Tuning a minibinder against the UPF0125 protein A8139_05730

The target was the UPF0125 protein A8139_05730 from Oceanospirillaceae, or possibly one domain of it. Its binding site ran across several strands and their neighboring loops to a helix near the C-terminus, mixing nonpolar patches with many lysines and arginines.

Target sequence: MRVEVAYALPNKQKIITLEVEEGCTVRDAVRHSNITAFFPDVNVETIKVGIFGKTVRNAEEQVLKEGERVELYRELTVDPKQARANRAAKTTKG

The starting design was a 75-residue minibinder with an N-terminal loop and three helices: SELLDIDFDNFSLSEVFQAAMIRFEAMGLSWRERGKGGKLILKEAEKHFPPKEVEDMKEIMEAVFEEMIAAEENQ

In silico complex, binder last:
Amino acid sequence: MRVEVAYALPNKQKIITLEVEEGCTVRDAVRHSNITAFFPDVNVETIKVGIFGKTVRNAEEQVLKEGERVELYRELTVDPKQARANRAAKTTKG
Amino acid sequence: SELLDIDFDNFSLSEVFQAAMIRFEAMGLSWRERGKGGKLILKEAEKHFPPKEVEDMKEIMEAVFEEMIAAEENQ
Repeated sequence: MRVEVAYALPNKQKIITLEVEEGCTVRDAVRHSNITAFFPDVNVETIKVGIFGKTVRNAEEQVLKEGERVELYRELTVDPKQARANRAAKTTKG
Repeated sequence: SELLDIDFDNFSLSEVFQAAMIRFEAMGLSWRERGKGGKLILKEAEKHFPPKEVEDMKEIMEAVFEEMIAAEENQ
């Protein structure tokens, strides 16, 4: 069956399509997706997961259905004051 | 729209935006269109999150959208 695994940073998003056997769990799809080739800092064992913008309580037990998209979520660590300062610095250098 | 079918009660604001950004990518949206979608998400987020947190996220995302729109439109 065909499923997707997706992750997004603010400026980089990737959706990976997999073929998996029926009975594949949410966590197993993440493990086999090769998402770390695009985002090396992802911990496939612990990262928070959801399906279509809704959380999954037990990724080791929840079984995927045909066409579902597993979404990986992490806390953004970007400081909003730092991001604003970076924009201001760019305009003053121009 | 599907942008509002996000579990705001169980997500942090950053996770809401991660889910939204994945949807923008799946829909094939331009960065200009993602900027408009992001404003809709911020407006809905005001109902669920403290005003200061929403303002902080807005500053981050406006910087990202501005940069990505400029890069996209220079091709």

All structures and binding changes here were predicted by computation, and none was checked by experiment. Each variant was built on the best design so far, called the reference, and compared with it. Substitutions always refer to the binder.

The first variant, E46K, reversed a charge in helix 2 at a position with no lasting target contact. Predicted binding was stronger, and this became the reference. The lysine made no lasting contact either, while binder A63 and E66 lost their contacts with target R87, so the interface did not explain the gain.

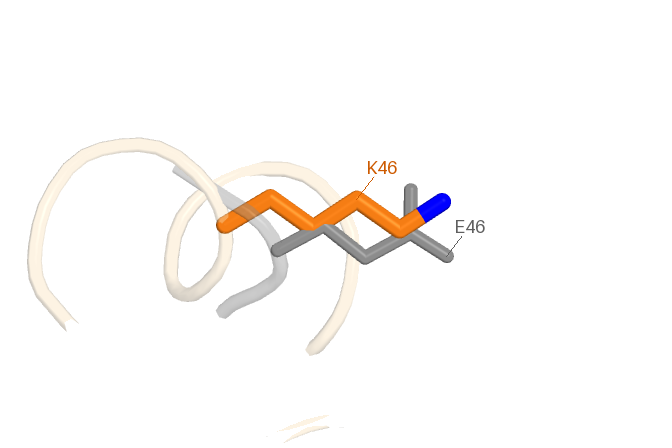
E46K, with the old side chain in gray and the new in orange; target residues, blue in the close-ups, are too distant to appear here. In every panel, a dashed line is a polar contact in that particular model; the text follows the consensus of the predictions, so the two can differ.

Next came I6V/N10I/E66F. In the binder's loop, I6 had grazed target G53, and N10 had grazed target K48 and T55. Binder E66, in helix 3, had no steady partner. Predicted binding was much weaker, and the binder could not be placed on the target with confidence. Trading two polar residues for hydrophobic ones may have hurt, but no single substitution could be blamed.

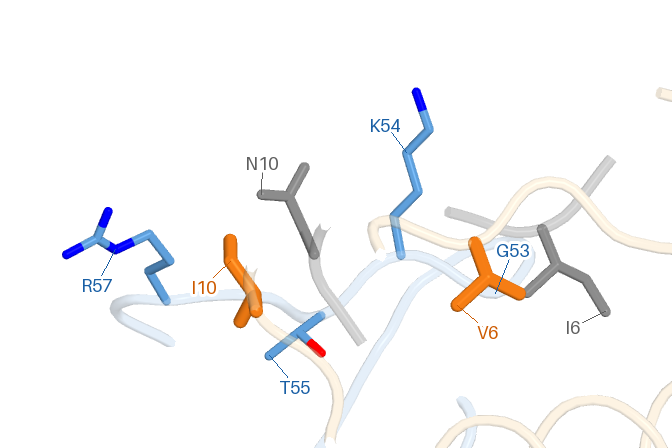
N10I and I6V beside target G53, K54, T55 and R57.

D5I/E59L/V64L changed a loop aspartate that formed a salt bridge with target K54, plus two helix 3 residues: E59, then without a steady contact, and V64, which rested on target P10 and N11. The variant had weaker predicted binding. Binder L59 reached target R84 and binder L64 stayed on target P10, but isoleucine could not keep the salt bridge, a plausible source of the loss.

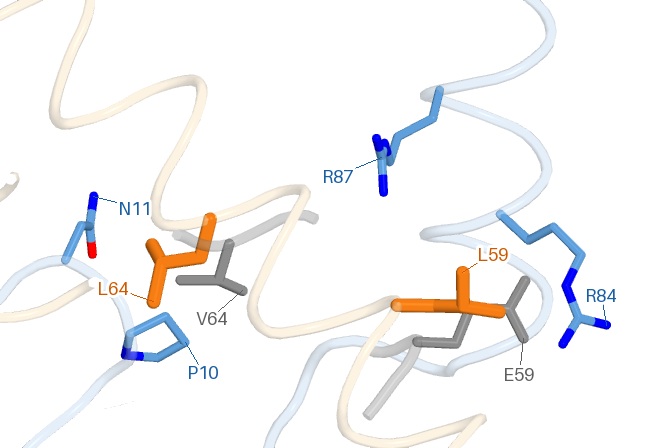
V64L and E59L with target P10, N11, R84 and R87.

I60V shortened a helix 3 side chain that lay against target V78. Predicted binding was essentially unchanged, and the reference kept its isoleucine. Valine still met target V78 and also touched A83, suggesting that this nonpolar patch accepted either beta-branched residue.

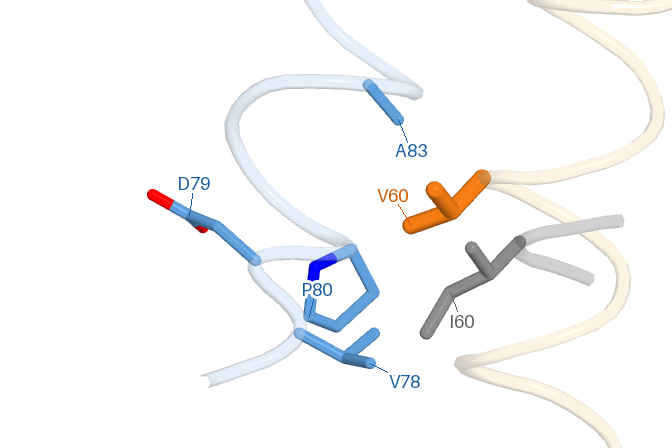
I60V among target V78, D79, P80 and A83.

In H48Y/K58R/M68G, only the helix 3 methionine had been in regular contact with the target, at N11. Predicted binding grew stronger, and all three substitutions were carried forward. Binder Y48, in helix 2, and G68 had no steady partners, and binder R58 sat near the like-charged target R87. Elsewhere, binder D7 gained a hydrogen bond to the backbone of target T55, and binder E62 paired with target R87. The benefit may have been indirect and could not be assigned to one substitution.

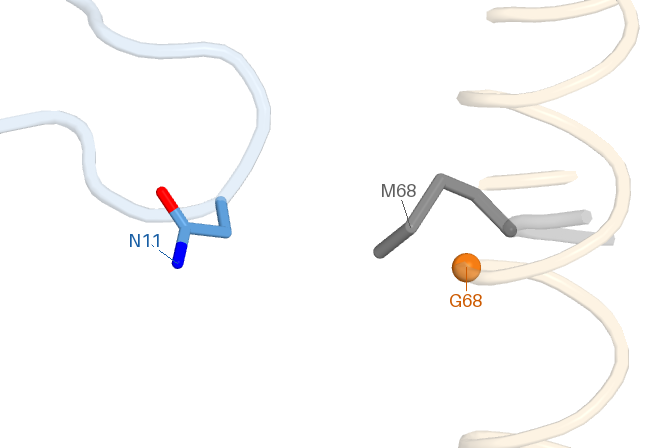
M68G next to target N11.

L13T/G35A altered positions in helices 1 and 2, neither in steady contact with the target. Predicted binding was much stronger, making this the new reference. The new residues also stayed off the target, although binder M21 regained a contact with target Q13. Alanine favors helices more than glycine does, so a better-ordered binder is one possible reason, but the contacts offered little explanation and the substitutions were never separated.

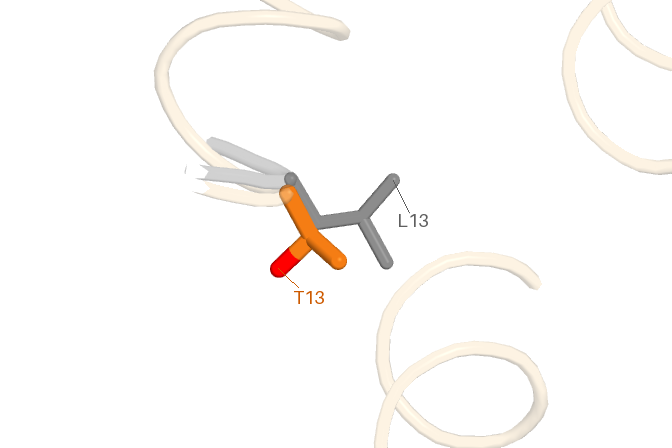
L13T, with no target residue near enough to draw.

V64I added a carbon to the helix 3 residue resting on target P10. This left predicted binding weaker. Isoleucine touched the same proline, so perhaps the spot had little room for extra bulk. The earlier variant with leucine here was consistent with that reading.

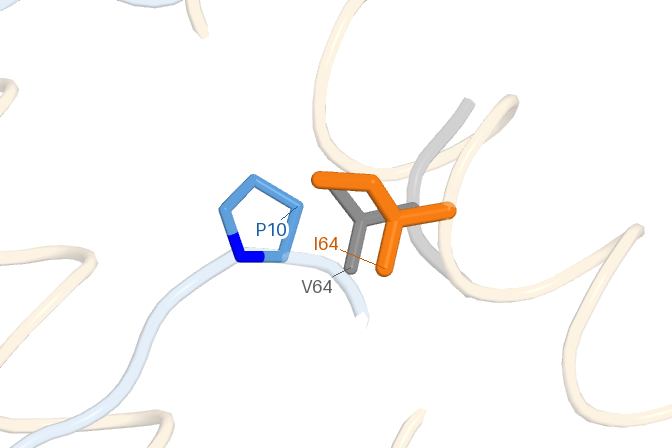
V64I against target P10.

E15D/I60L/E62D made three conservative changes. Binder E15, in helix 1, had formed a salt bridge with target K48. In helix 3, I60 had covered target V78 and P80, and E62 had only brushed target R87. Predicted binding fell sharply. The shorter D15 kept the salt bridge, but L60 lost target P80, hinting that leucine's branching fitted this patch less well, though the shortened acids may have contributed.

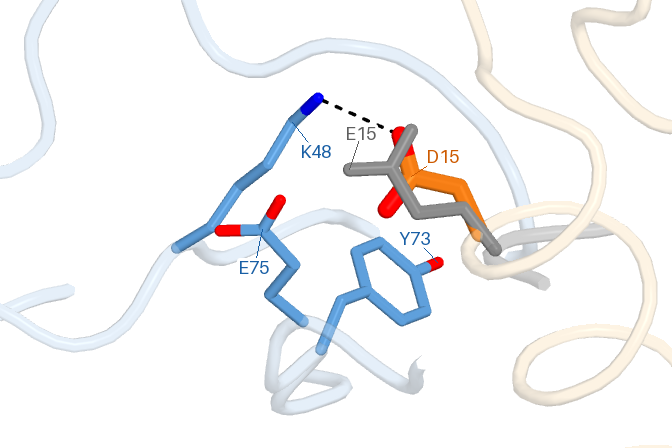
E15D with target K48, Y73 and E75.

M21L replaced a helix 1 methionine that leaned on target Q13. The result was weaker predicted binding. Leucine contacted target A8 instead, and the longer, more flexible methionine may simply have been better at reaching the glutamine.

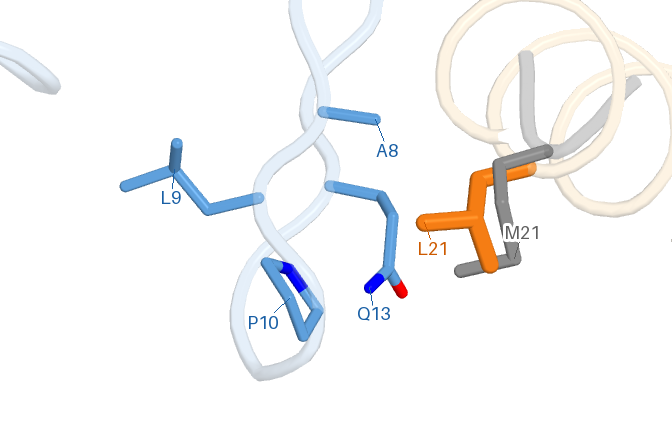
M21L near target A8, L9, P10 and Q13.

I6L/A19F/I60L changed the loop isoleucine that skimmed target G53 and K54, the helix 1 alanine against target Y73, and the isoleucine on target V78 and P80. Predicted binding was far weaker. The phenylalanine reached target G53, E71 and Y73, but binder L60 lost steady contact and binder D7 lost its hydrogen bonds to target T55. The large ring may have wedged the surfaces apart, although I60L was also a suspect.

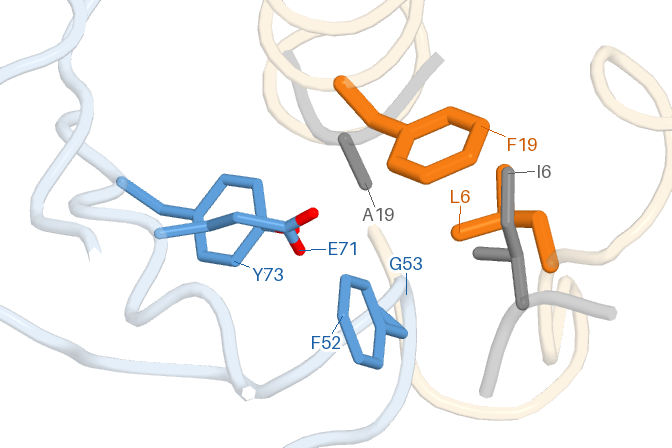
A19F and I6L with target F52, G53, E71 and Y73.

D5A, on its own, removed the loop carboxylate paired with target K54. Much weaker predicted binding followed. Alanine only grazed target F52 and G53, and binder D7 lost its hydrogen bond to the backbone of target T55. The salt bridge probably helped hold this loop against the target.

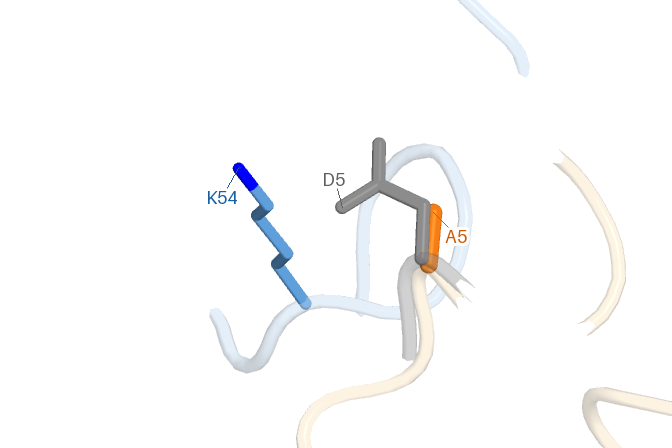
D5A beside target K54.

Q18S/R58K involved a helix 1 glutamine that lay along target Y73 and R74 and hydrogen-bonded to the latter's backbone, and a helix 3 arginine that now had no steady partner. Predicted binding was much weaker. Serine kept only target Y73, and the lysine made no lasting contact. Serine was probably too short to reach the backbone, though its effect was not isolated.

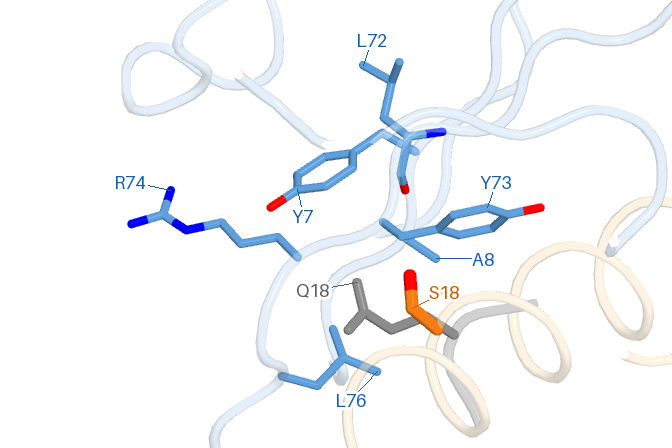
Q18S with target Y7, A8, L72, Y73, R74 and L76.

R23Y replaced a helix 1 arginine that hydrogen-bonded to the backbone of target F52 while sitting near the positive target R69. Predicted binding became far weaker. Tyrosine found no steady contact, and the bonds from binder D7 to target T55 disappeared. The arginine's hydrogen bond apparently outweighed any charge repulsion.

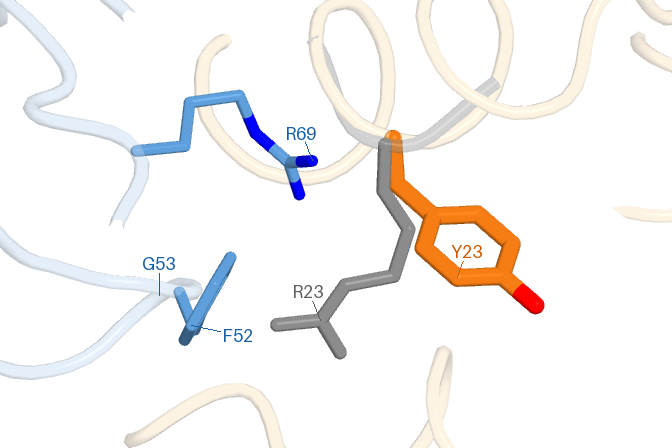
R23Y near target F52, G53 and R69.

Q18Y put an aromatic ring in place of the glutamine bonded to the backbone of target R74. The variant showed much weaker predicted binding. Tyrosine spread over target A8, L9, P10, R74 and L76 but lacked that hydrogen bond. Broader packing seemed unable to replace it, even with binder S14 now bonding to the target backbone.

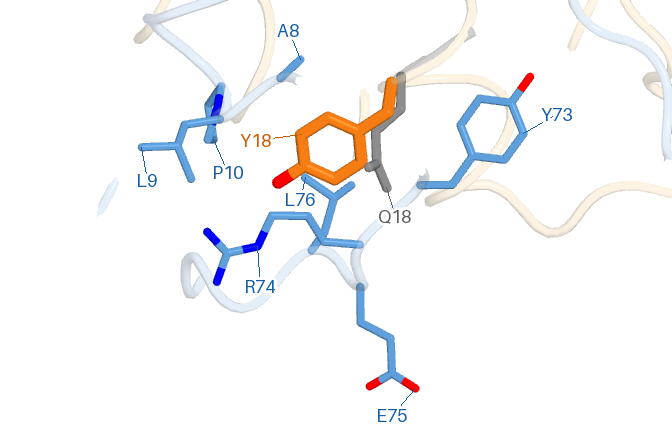
Q18Y among target A8, L9, P10, Y73, R74 and L76.

F11Y/A26D/I60T made three positions more polar. In the binder's loop, F11 had nestled against target G53, K54, T55 and Y73. Binder A26, in helix 1, had lightly touched target I15 and R69, and binder I60 had covered target V78 and P80. Predicted binding was far weaker, with no reliable arrangement of the complex. Burying polar groups may have been costly, but there were no trustworthy contacts to check.

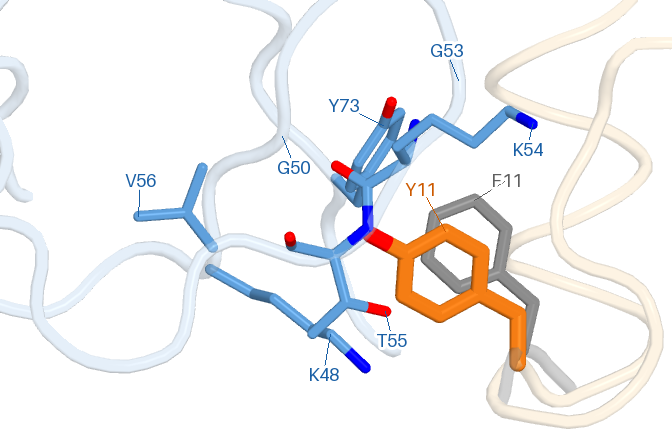
F11Y, laid onto the reference's pose, with target K48, G53, K54, T55 and Y73.

D5T exchanged the aspartate paired with target K54 for a neutral polar residue. Predicted binding dropped steeply. Threonine merely brushed target F52, and binder D7 lost its bonds to target T55. Together with the alanine and isoleucine variants, this suggested that the position needed negative charge and that polarity alone was not enough.

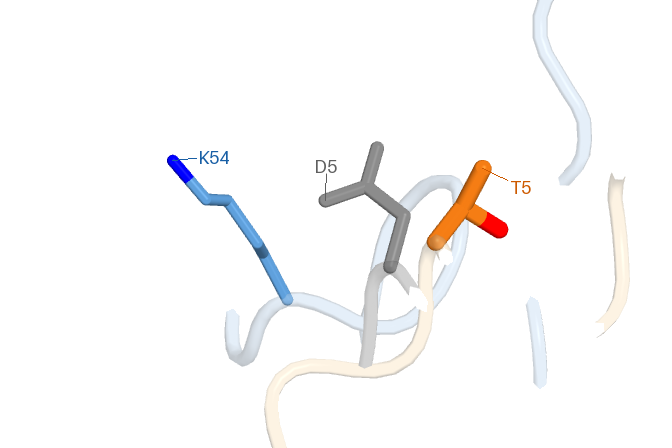
D5T beside target K54.

M21L/V64I combined two earlier substitutions, at the residues touching target Q13 and P10. Predicted binding was much weaker, a larger loss than with either alone. Leucine again moved to target A8 and isoleucine stayed on target P10, so two imperfect fits seemed to add up.

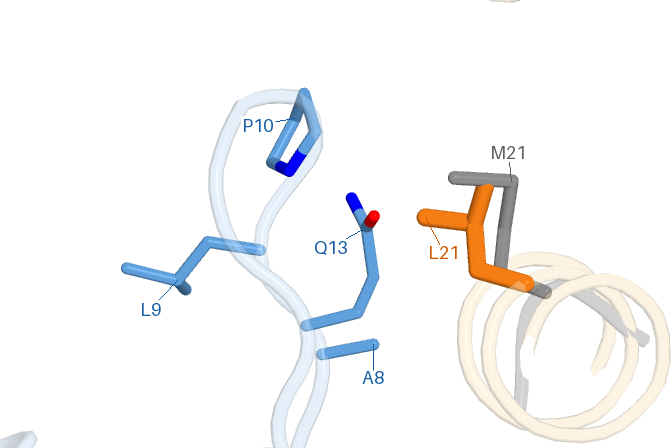
M21L with target A8, L9, P10 and Q13.

Q18S/Y48H/V64I changed the glutamine bonded to target R74, a helix 2 tyrosine with no steady contact, and the valine on target P10. Predicted binding came out far weaker. Serine again touched only target Y73, histidine found no partner, and isoleucine remained on the proline. The missing backbone bond probably compounded the cost of V64I, while the role of Y48H stayed unclear.

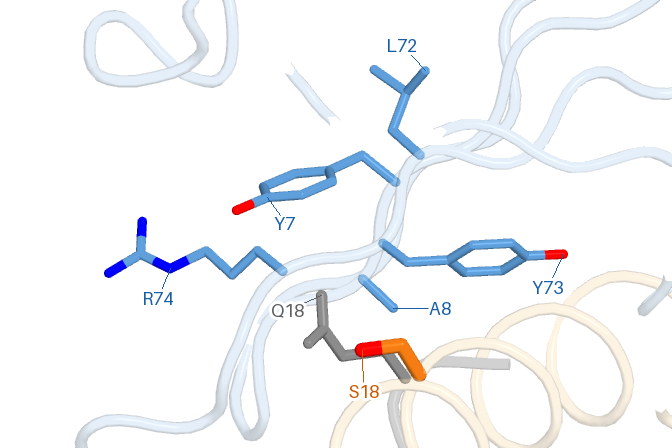
Q18S near target Y7, A8, L72, Y73 and R74.

The best design overall was therefore L13T/G35A/E46K/H48Y/K58R/M68G, with a confidently modelled interface and much stronger predicted binding than the start. None of its six new residues made steady contact with the target.

Final sequence: SELLDIDFDNFSTSEVFQAAMIRFEAMGLSWRERAKGGKLILKEAKKYFPPKEVEDMREIMEAVFEEGIAAEENQ

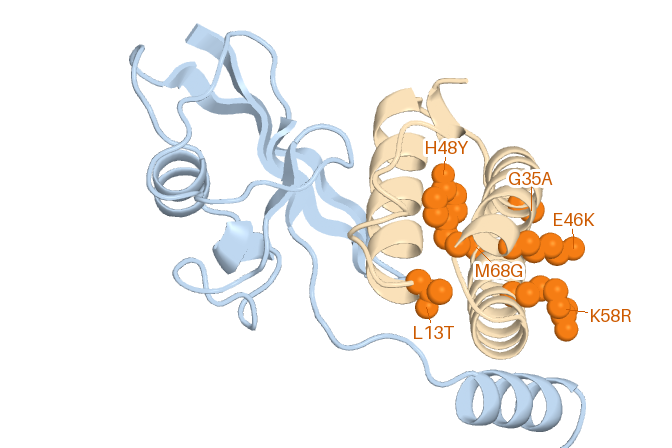
The final complex, with the target in pale blue, the binder in pale orange and side chains that differ from the start as orange spheres.

Against this target, the predictions favor a binder that pairs acids with the site's basic residues and hydrogen-bonds to its exposed backbone. The best evidence was for binder D5 opposite target K54, binder Q18 at the backbone of target R74, and binder R23 at the backbone of target F52. In the final model, binder D7 also bonded to target G53 and T55, and binder E15, E59, E66 and E67 paired with target K48, R84, R87 and K90 respectively, though none of these was tested alone.

For packing, the predictions favor a flexible methionine at binder position 21, a compact valine at 64, and isoleucine or valine at 60. Phenylalanine at 11 and alanine at 19, both against target Y73, were changed only in combinations, and binder I22 lay on the target's strands untested. The changes to avoid are neutralizing position 5, giving up the backbone hydrogen bonds for aromatic bulk, and enlarging the small packing residues. Predicted binding grew stronger when these interface residues were kept and the substitutions fell outside the core of the interface.